The surface this binder covers is a stretch of GNAT-family acyltransferase, a putative enzyme from Oscillospiraceae. It includes a glycine-containing loop that leads into a helix, a neighbouring aromatic patch and several strands. The 76-residue minibinder meets it mainly with its third helix and tail.

Target: MYEVKFALGLAMLPDAAAIREAVFMREQGFSDEFDETDKTAHHVVVYDGNRPMATGRTFSENGETYHLGRIAVLKEYRGLHLGALVVQSLEKKALQLGAKKLELSAQVRVKGFYKKLGYMPVGKEYPDEHVPHILMQKNV

Starting binder: MISREERAKIAMALADVYELIERGRGAKVSEEDLRRYRELIRIFIEEYGAESEAEAIEELRDYAEEYLVESGLNRN

This is the structural model for those sequences.
């Protein structure tokens, strides 16, 4: 049975930062991974025992619309539906914080995953680091 | 038994072929790719009990997209 841990601010959950370093920096090659939002976002890590496996974050600028992002699963734990678990865990946290709407910027290639979780595309595709993205939203 | 990594590779490859078909570009799919595609679907129907080819393809596509999200395709 997996344990799900939340913290406000990345400094309070170093396992989240470690997973993001492994996936976004070492595997995917991003050099500007961490930002000021990390200080005010709620971060999640999913554990199997004391082994951190997956992370994500959620934050809001207005207290009503919560953005989900930085979703990652360590390579050895992929294919076990932890991606959906992270998203759903962040949704539950956002609802506890008063969310009325959830949103995320999805690569167009994976919009189907979010559609099955109840998100709908909004607006036009746009590039982010030269990859097509689309805003996806879910009313709650 | 197909490993999770092998399943992900197969699922990603099938998702690419399926996207070509959905965009009306199915004529670009080689005969070899079509035979491989059918063989992989047959394996998944037998192993996972899908009721139809359409269901098997949908399940593979769902798996492939989640695996991509898990690998960091949704950073923002």
């Amino acid at each position: 049975m997996y344990e799900v841990k939340f913290a406000l601010g990345l400094a309070m959950l170093p396992d989240a930062a470690a997973i993001r370093e492994a996936v976004f920096m070492r595997e995917q090659g991003f050099s500007d991974e961490f930002d000021e939002t990390d200080k005010t976002a709620h971060h999640v890590v999913v554990y199997d025992g004391n082994r951190p496996m997956a992370t994500g974050r959620t934050f809001s600028e207005n207290g009503e619309t919560y953005h989900l992002g930085r979703i990652a699963v360590l390579k050895e734990y992929r294919g076990l539906h932890l991606g959906a678990l992270v998203v759903q865990s962040l949704e539950k946290k956002a609802l506890q914080l008063g969310a009325k709407k959830l949103e995320l910027s999805a690569q167009v290639r994976v919009k189907g995953f979010y559609k099955k979780l109840g998100y709908m595309p909004v607006g036009k595709e746009y590039p982010d680091e030269h990859v097509p993205h689309i805003l996806m939203q879910k009313n709650v | 038994m197909i490993s999770r990594e092998e399943r992900a590779k197969i699922a990603m490859a099938l998702a690419d072929v399926y996207e070509l078909i959905e965009r009306g570009r199915g004529a670009k799919v080689s005969e070899e790719d079509l035979r491989r595609y059918r063989e992989l679907i047959r394996i998944f129907i037998e192993e996972y009990g899908a009721e139809s080819e359409a269901e098997a393809i949908e399940e593979l596509r769902d798996y492939a997209e989640e695996y991509l999200v898990e690998s960091g395709l949704n950073r923002n």

Every verdict on binding is a prediction from a modelled interface, and the structures too are computed, not measured. Each candidate makes substitutions in the template, the best binder so far, and is compared with it.

## Candidate 1

Problem: What do Glu5→Phe, Glu66→Arg and Val69→Tyr do?

Solution: They are predicted to be strongly deleterious, with no reliable placement of the binder. In the template, Glu66 hydrogen-bonds to the backbone of target Gly83 and Ala84, and Val69 rests against target Val110, Phe113 and Tyr114. Reversed charge or added bulk could disrupt either site.

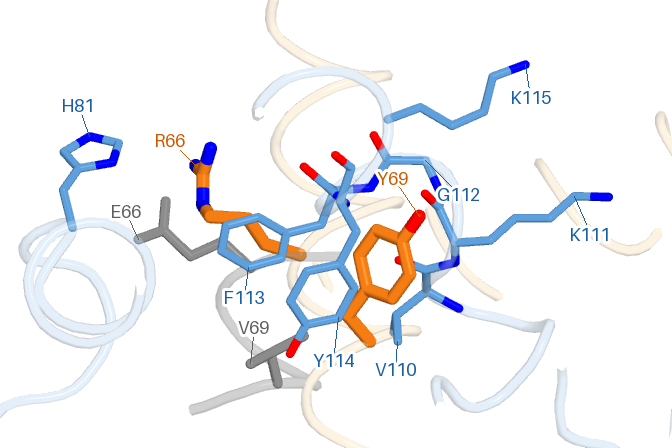
Glu66→Arg and Val69→Tyr overlaid on the earlier pose near target His81 and Phe113, with old side chains gray, new ones orange and target residues blue. Here and below, any dashes link polar atoms that lie close in one sampled model; the text counts only contacts that most of the models share.

## Candidate 2

Problem: How do Glu58→Pro, Glu66→Ser and Leu73→Ala fare?

Solution: The trio is predicted to be deleterious. Ser66 touches target Phe113 but loses glutamate's hydrogen bonds. Pro58 gives up a salt bridge to target Lys116 and may strain its helix, while Ala73 still touches target Gln107.

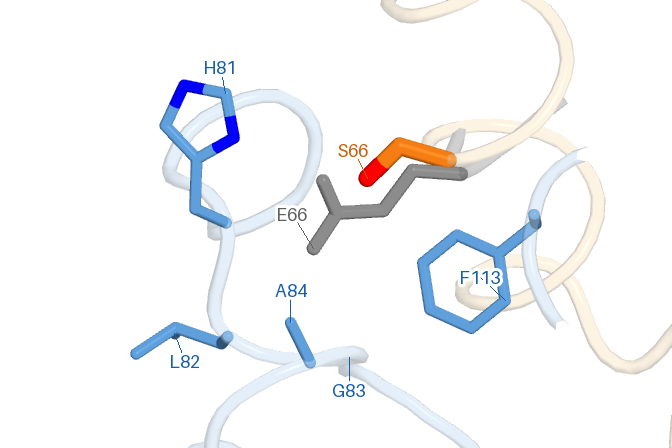
Glu66→Ser beside target His81, Gly83, Ala84 and Phe113.

## Candidate 3

Problem: What follows from Ile21→Met, Arg25→Glu and Arg36→Val?

Solution: This set is predicted to be beneficial and becomes the template. None of these positions holds a lasting target contact, before or after. The binder's Leu73 newly meets target Arg109, and Asn74 bonds to target Gln107's backbone, but any link to the substitutions is indirect.

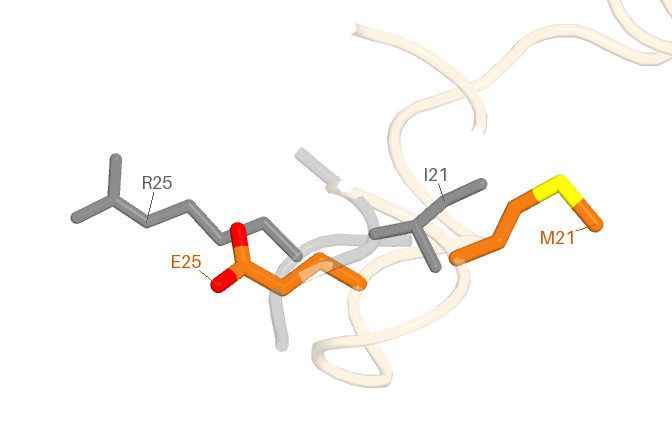
Ile21→Met and Arg25→Glu, with the old binder overlaid on the new pose and no target residue nearby.

## Candidate 4

Problem: And Ile41→Val with Glu58→Ser?

Solution: The pair is predicted to be beneficial, and both join the template. Val41 lies off the interface, and Ser58 drops the salt bridge to target Lys116, which therefore seems dispensable. The binder's Asn74 trades its bond to target Gln107 for backbone bonds to target Arg70 and Ile71, possibly seating the tail better.

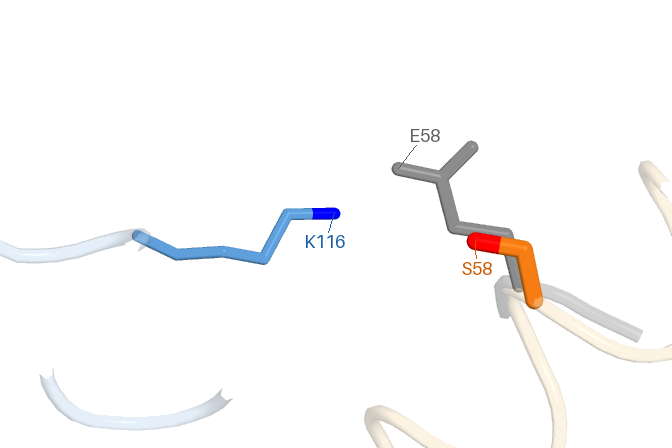
Glu58→Ser near target Lys116.

## Candidate 5

Problem: Do Gly26→Ala and Arg35→Glu matter?

Solution: Their effect is predicted to be neutral, so the template stays. Neither position, one in a loop and one in the second helix, engages the target in either form.

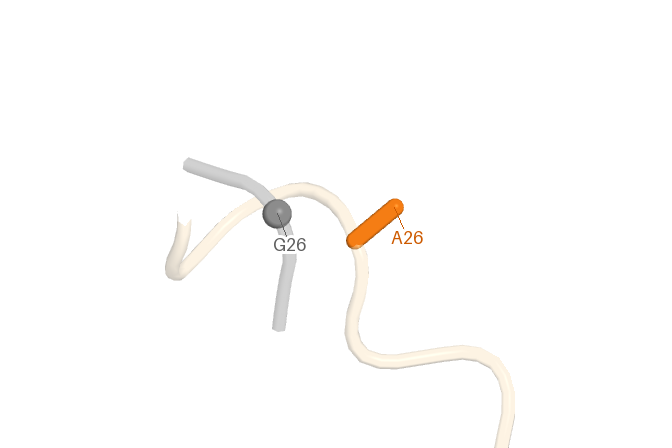
Gly26→Ala, with no target residue close enough to draw.

## Candidate 6

Problem: What about Tyr67→Thr and Asn76→Leu?

Solution: Together they are predicted to be strongly deleterious. Tyr67 lay against target Arg78 and Gly79, which the smaller threonine only grazes. Leu76 gains contacts with target His67, Ser105 and Asp128, apparently too little to compensate.

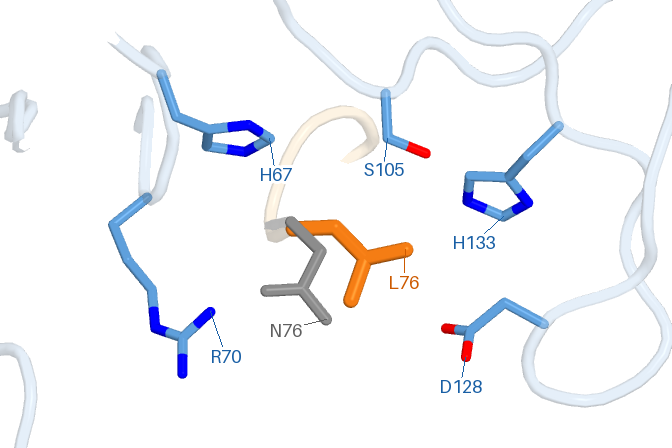
Asn76→Leu among target His67, Ser105 and Asp128.

## Candidate 7

Problem: What if Gly26→Ala and Arg35→Glu come with Leu73→Ala?

Solution: The result is predicted to be neutral, and the template is retained. Leu73 touched target Gln107 and Arg109; alanine touches Gln107 and Val110 and bonds to Gln107 through its backbone. Comparison with candidate 5 suggests that leucine's bulk is unnecessary.

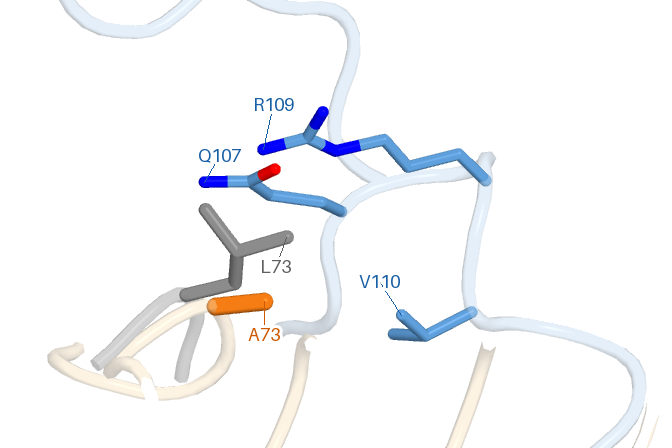
Leu73→Ala beside target Gln107, Arg109 and Val110.

## Candidate 8

Problem: Where do Arg4→Asn and Glu70→Thr lead?

Solution: The outcome is predicted to be strongly deleterious. Glu70 bonded to the backbone of target Gly79, Leu82 and Gly83, where a loop enters a helix and backbone NH groups can welcome a carboxylate. Short, uncharged threonine loses those bonds. Asn4 also forfeits arginine's bonds to the backbone of target Glu76 and Arg78.

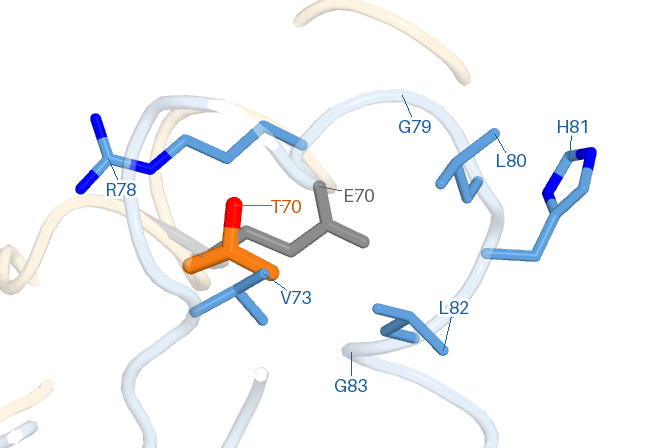
Glu70→Thr near target Val73 and the Arg78 to Gly83 stretch.

## Candidate 9

Problem: How does the binder take Glu5→Asp, Glu65→Phe and Glu70→Val?

Solution: The combination is predicted to be strongly deleterious, and no dependable pose emerges. Glu65 bonded to the backbone of target Gly112 and Phe113; neither phenylalanine there nor valine at 70 has a hydrogen-bonding side chain. Asp5 also shortens the partner of target Lys75.

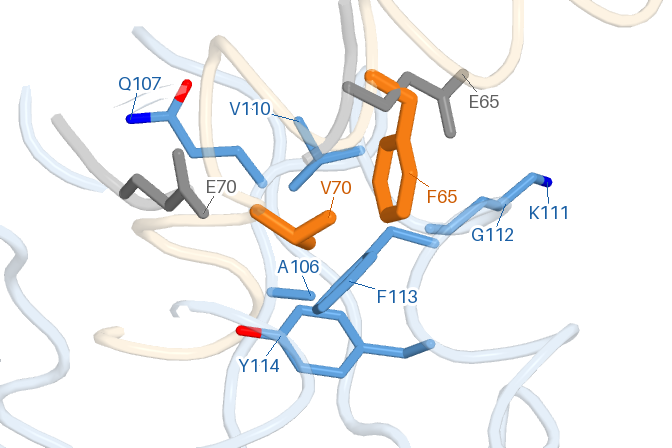
Glu70→Val and Glu65→Phe overlaid on the earlier pose, near target Val110, Gly112 and Phe113.

## Candidate 10

Problem: What comes of Tyr63→Thr and Gly72→Met?

Solution: These are predicted to be strongly deleterious, leaving the pose uncertain. Tyr63 covered target Gly79, while Gly72 skimmed target Val23, Phe24 and Ile71. Threonine may offer too little surface, or methionine may crowd the start of the tail.

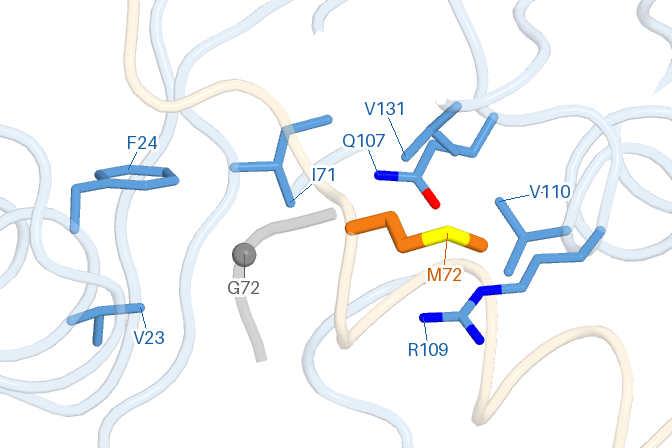
Gly72→Met overlaid on the earlier pose, near target Val23, Phe24 and Ile71.

## Candidate 11

Problem: What happens with Glu65→Tyr, Glu66→Asn and Glu70→Gly?

Solution: Replacing all three glutamates is predicted to be strongly deleterious. Tyr65 touches target Gly112 and Phe113 without bonding to them, Asn66 moves its bonds to the backbone of target Gly79 through His81, and Gly70 keeps only a backbone bond to target Val73. Neutral replacements apparently cannot reproduce the carboxylate network.

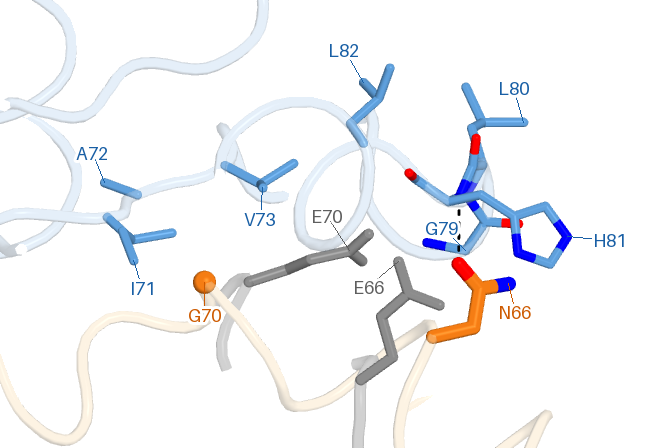
Glu70→Gly and Glu66→Asn near target Val73, Gly79 and His81.

## Candidate 12

Problem: How about Tyr63→His and Val69→Glu?

Solution: This pairing is predicted to be strongly deleterious, with no convincing docked arrangement. Glu69 would bring charge into the hydrophobic patch of target Val110, Phe113 and Tyr114, a plausible cost. His63 also offers target Gly79 a smaller ring.

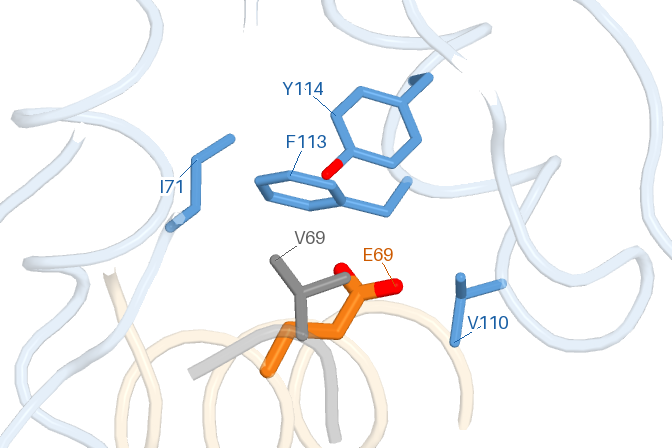
Val69→Glu overlaid on the earlier pose, among target Val110, Phe113 and Tyr114.

## Candidate 13

Problem: What do Val69→Ile, Glu70→Asp and Arg75→Lys bring?

Solution: Though conservative, they are predicted to be strongly deleterious, and the pose is unresolved. Asp70 may fall short of the target loop, and Ile69 may crowd the aromatic patch. Lys75 lacks the guanidinium of arginine, which lay against target Phe24 and Phe30 and paired with target Glu33.

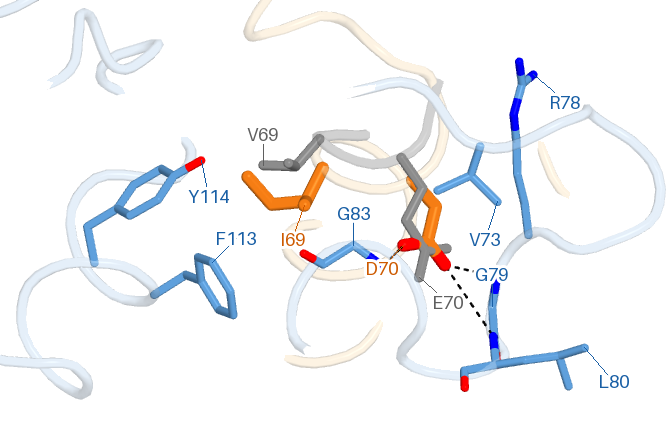
Glu70→Asp and Val69→Ile near target Gly79, Gly83, Phe113 and Tyr114.

## Candidate 14

Problem: What is the effect of Glu66→Lys and Glu70→Ser?

Solution: It is predicted to be strongly deleterious, without a trustworthy pose. Both carboxylates that bonded around target Gly83 are gone, and the start of that helix probably disfavors lysine's positive charge.

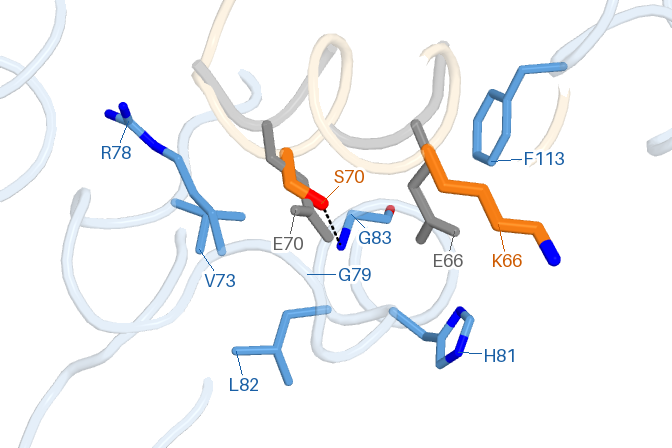
Glu70→Ser and Glu66→Lys near target Gly79, His81 and Gly83.

## Candidate 15

Problem: How do Val69→Ala and Asn76→Arg compare?

Solution: The two are predicted to be strongly deleterious. Arg76 gains a salt bridge to target Asp128, but Ala69 no longer reaches target Tyr114, and the binder's Glu65 and Glu66 lose bonds to the target backbone. An underfilled patch may loosen the helix.

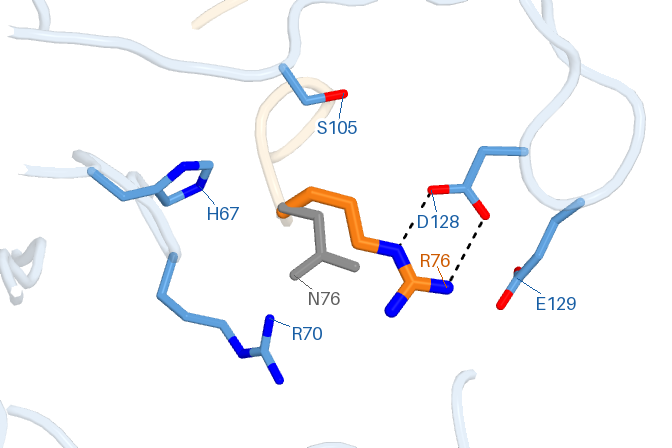
Asn76→Arg near target His67 and Asp128.

## Candidate 16

Problem: What results from Arg4→Lys, Glu65→Asp and Tyr67→Leu?

Solution: The changes are predicted to be strongly deleterious. Lys4 keeps only its bond to target Arg78, Asp65 loses the bonds to target Gly112 and Phe113, and Leu67 no longer covers target Gly79. Similar chemistry seems insufficient without the same reach and shape.

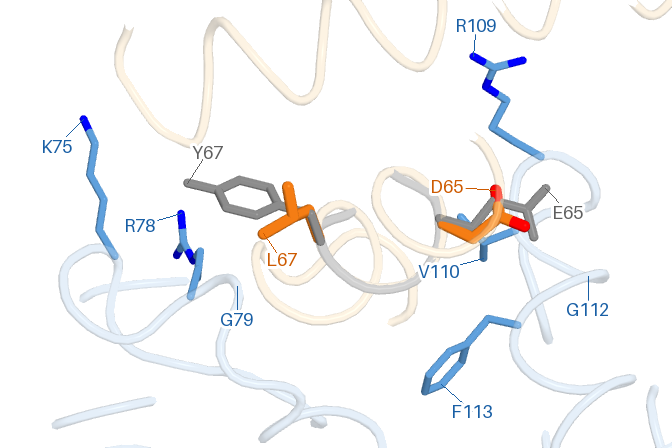
Glu65→Asp and Tyr67→Leu near target Arg78, Gly79, Gly112 and Phe113.

## Candidate 17

Problem: What do Arg4→Tyr and Arg75→Tyr yield?

Solution: The double substitution is predicted to be strongly deleterious. Tyr4 touches the target loop without arginine's hydrogen bonds. Tyr75 still meets target Phe24 and Phe30, but hydrogen bonds replace the salt bridge to target Glu33. Both sites may need positive charge.

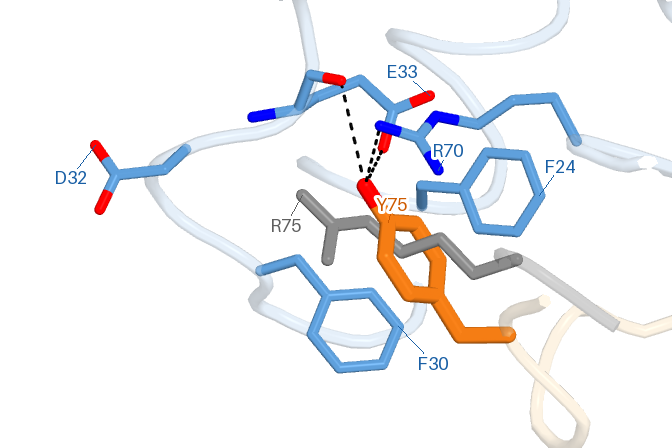
Arg75→Tyr among target Phe24, Phe30, Glu33 and Arg70.

## Candidate 18

Problem: Where do Tyr63→Arg, Glu66→Gln and Val69→Ile leave the binder?

Solution: This candidate is predicted to be strongly deleterious, and its pose shifts. Arg63 only brushes target Gly79, Gln66 loses glutamate's hydrogen bonds despite its similar shape, and Ile69 loses target Tyr114.

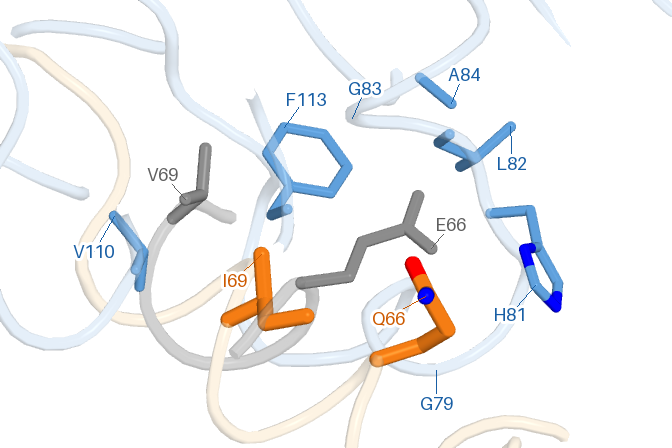
Glu66→Gln and Val69→Ile near target His81, Gly83, Val110 and Phe113.

## What the target wants

The best design is candidate 4, carrying Ile21→Met, Arg25→Glu, Arg36→Val, Ile41→Val and Glu58→Ser. It is predicted to bind far better than the start, although none of these new side chains steadily contacts the target.

Final binder: MISREERAKIAMALADVYELMERGEGAKVSEEDLRVYRELVRIFIEEYGAESEAEAISELRDYAEEYLVESGLNRN

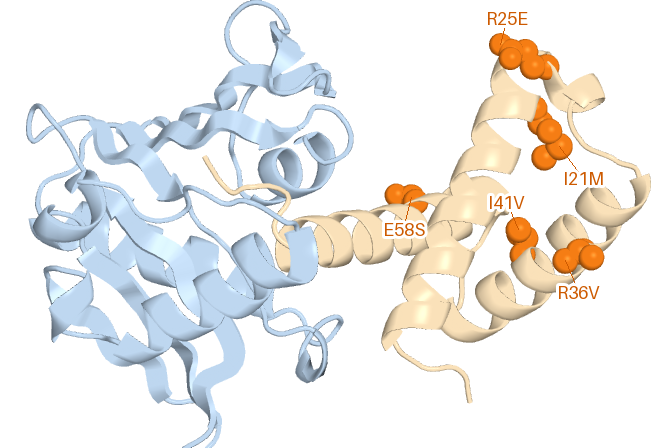
The final complex, with the target pale blue, the binder pale orange and substituted side chains as orange spheres.

Because substitutions came in groups, individual preferences are inferences. The predictions favor glutamates at binder positions 65, 66 and 70, long enough to reach the target backbone around Gly112 and from Gly79 to Ala84. They favor valine at 69 against the target's aromatic patch, tyrosines at 63 and 67 over target Gly79, and glycine at 72. Arginine suits position 4, beside the target loop's backbone, and position 75, near target Phe24, Phe30 and Glu33.

Binder positions 26, 35, 58 and 73 appear tolerant. The predictions argue against shortening, neutralizing or reversing the three glutamates, resizing or charging Val69, and trading the third helix's contacts for new ones at the tip of the tail.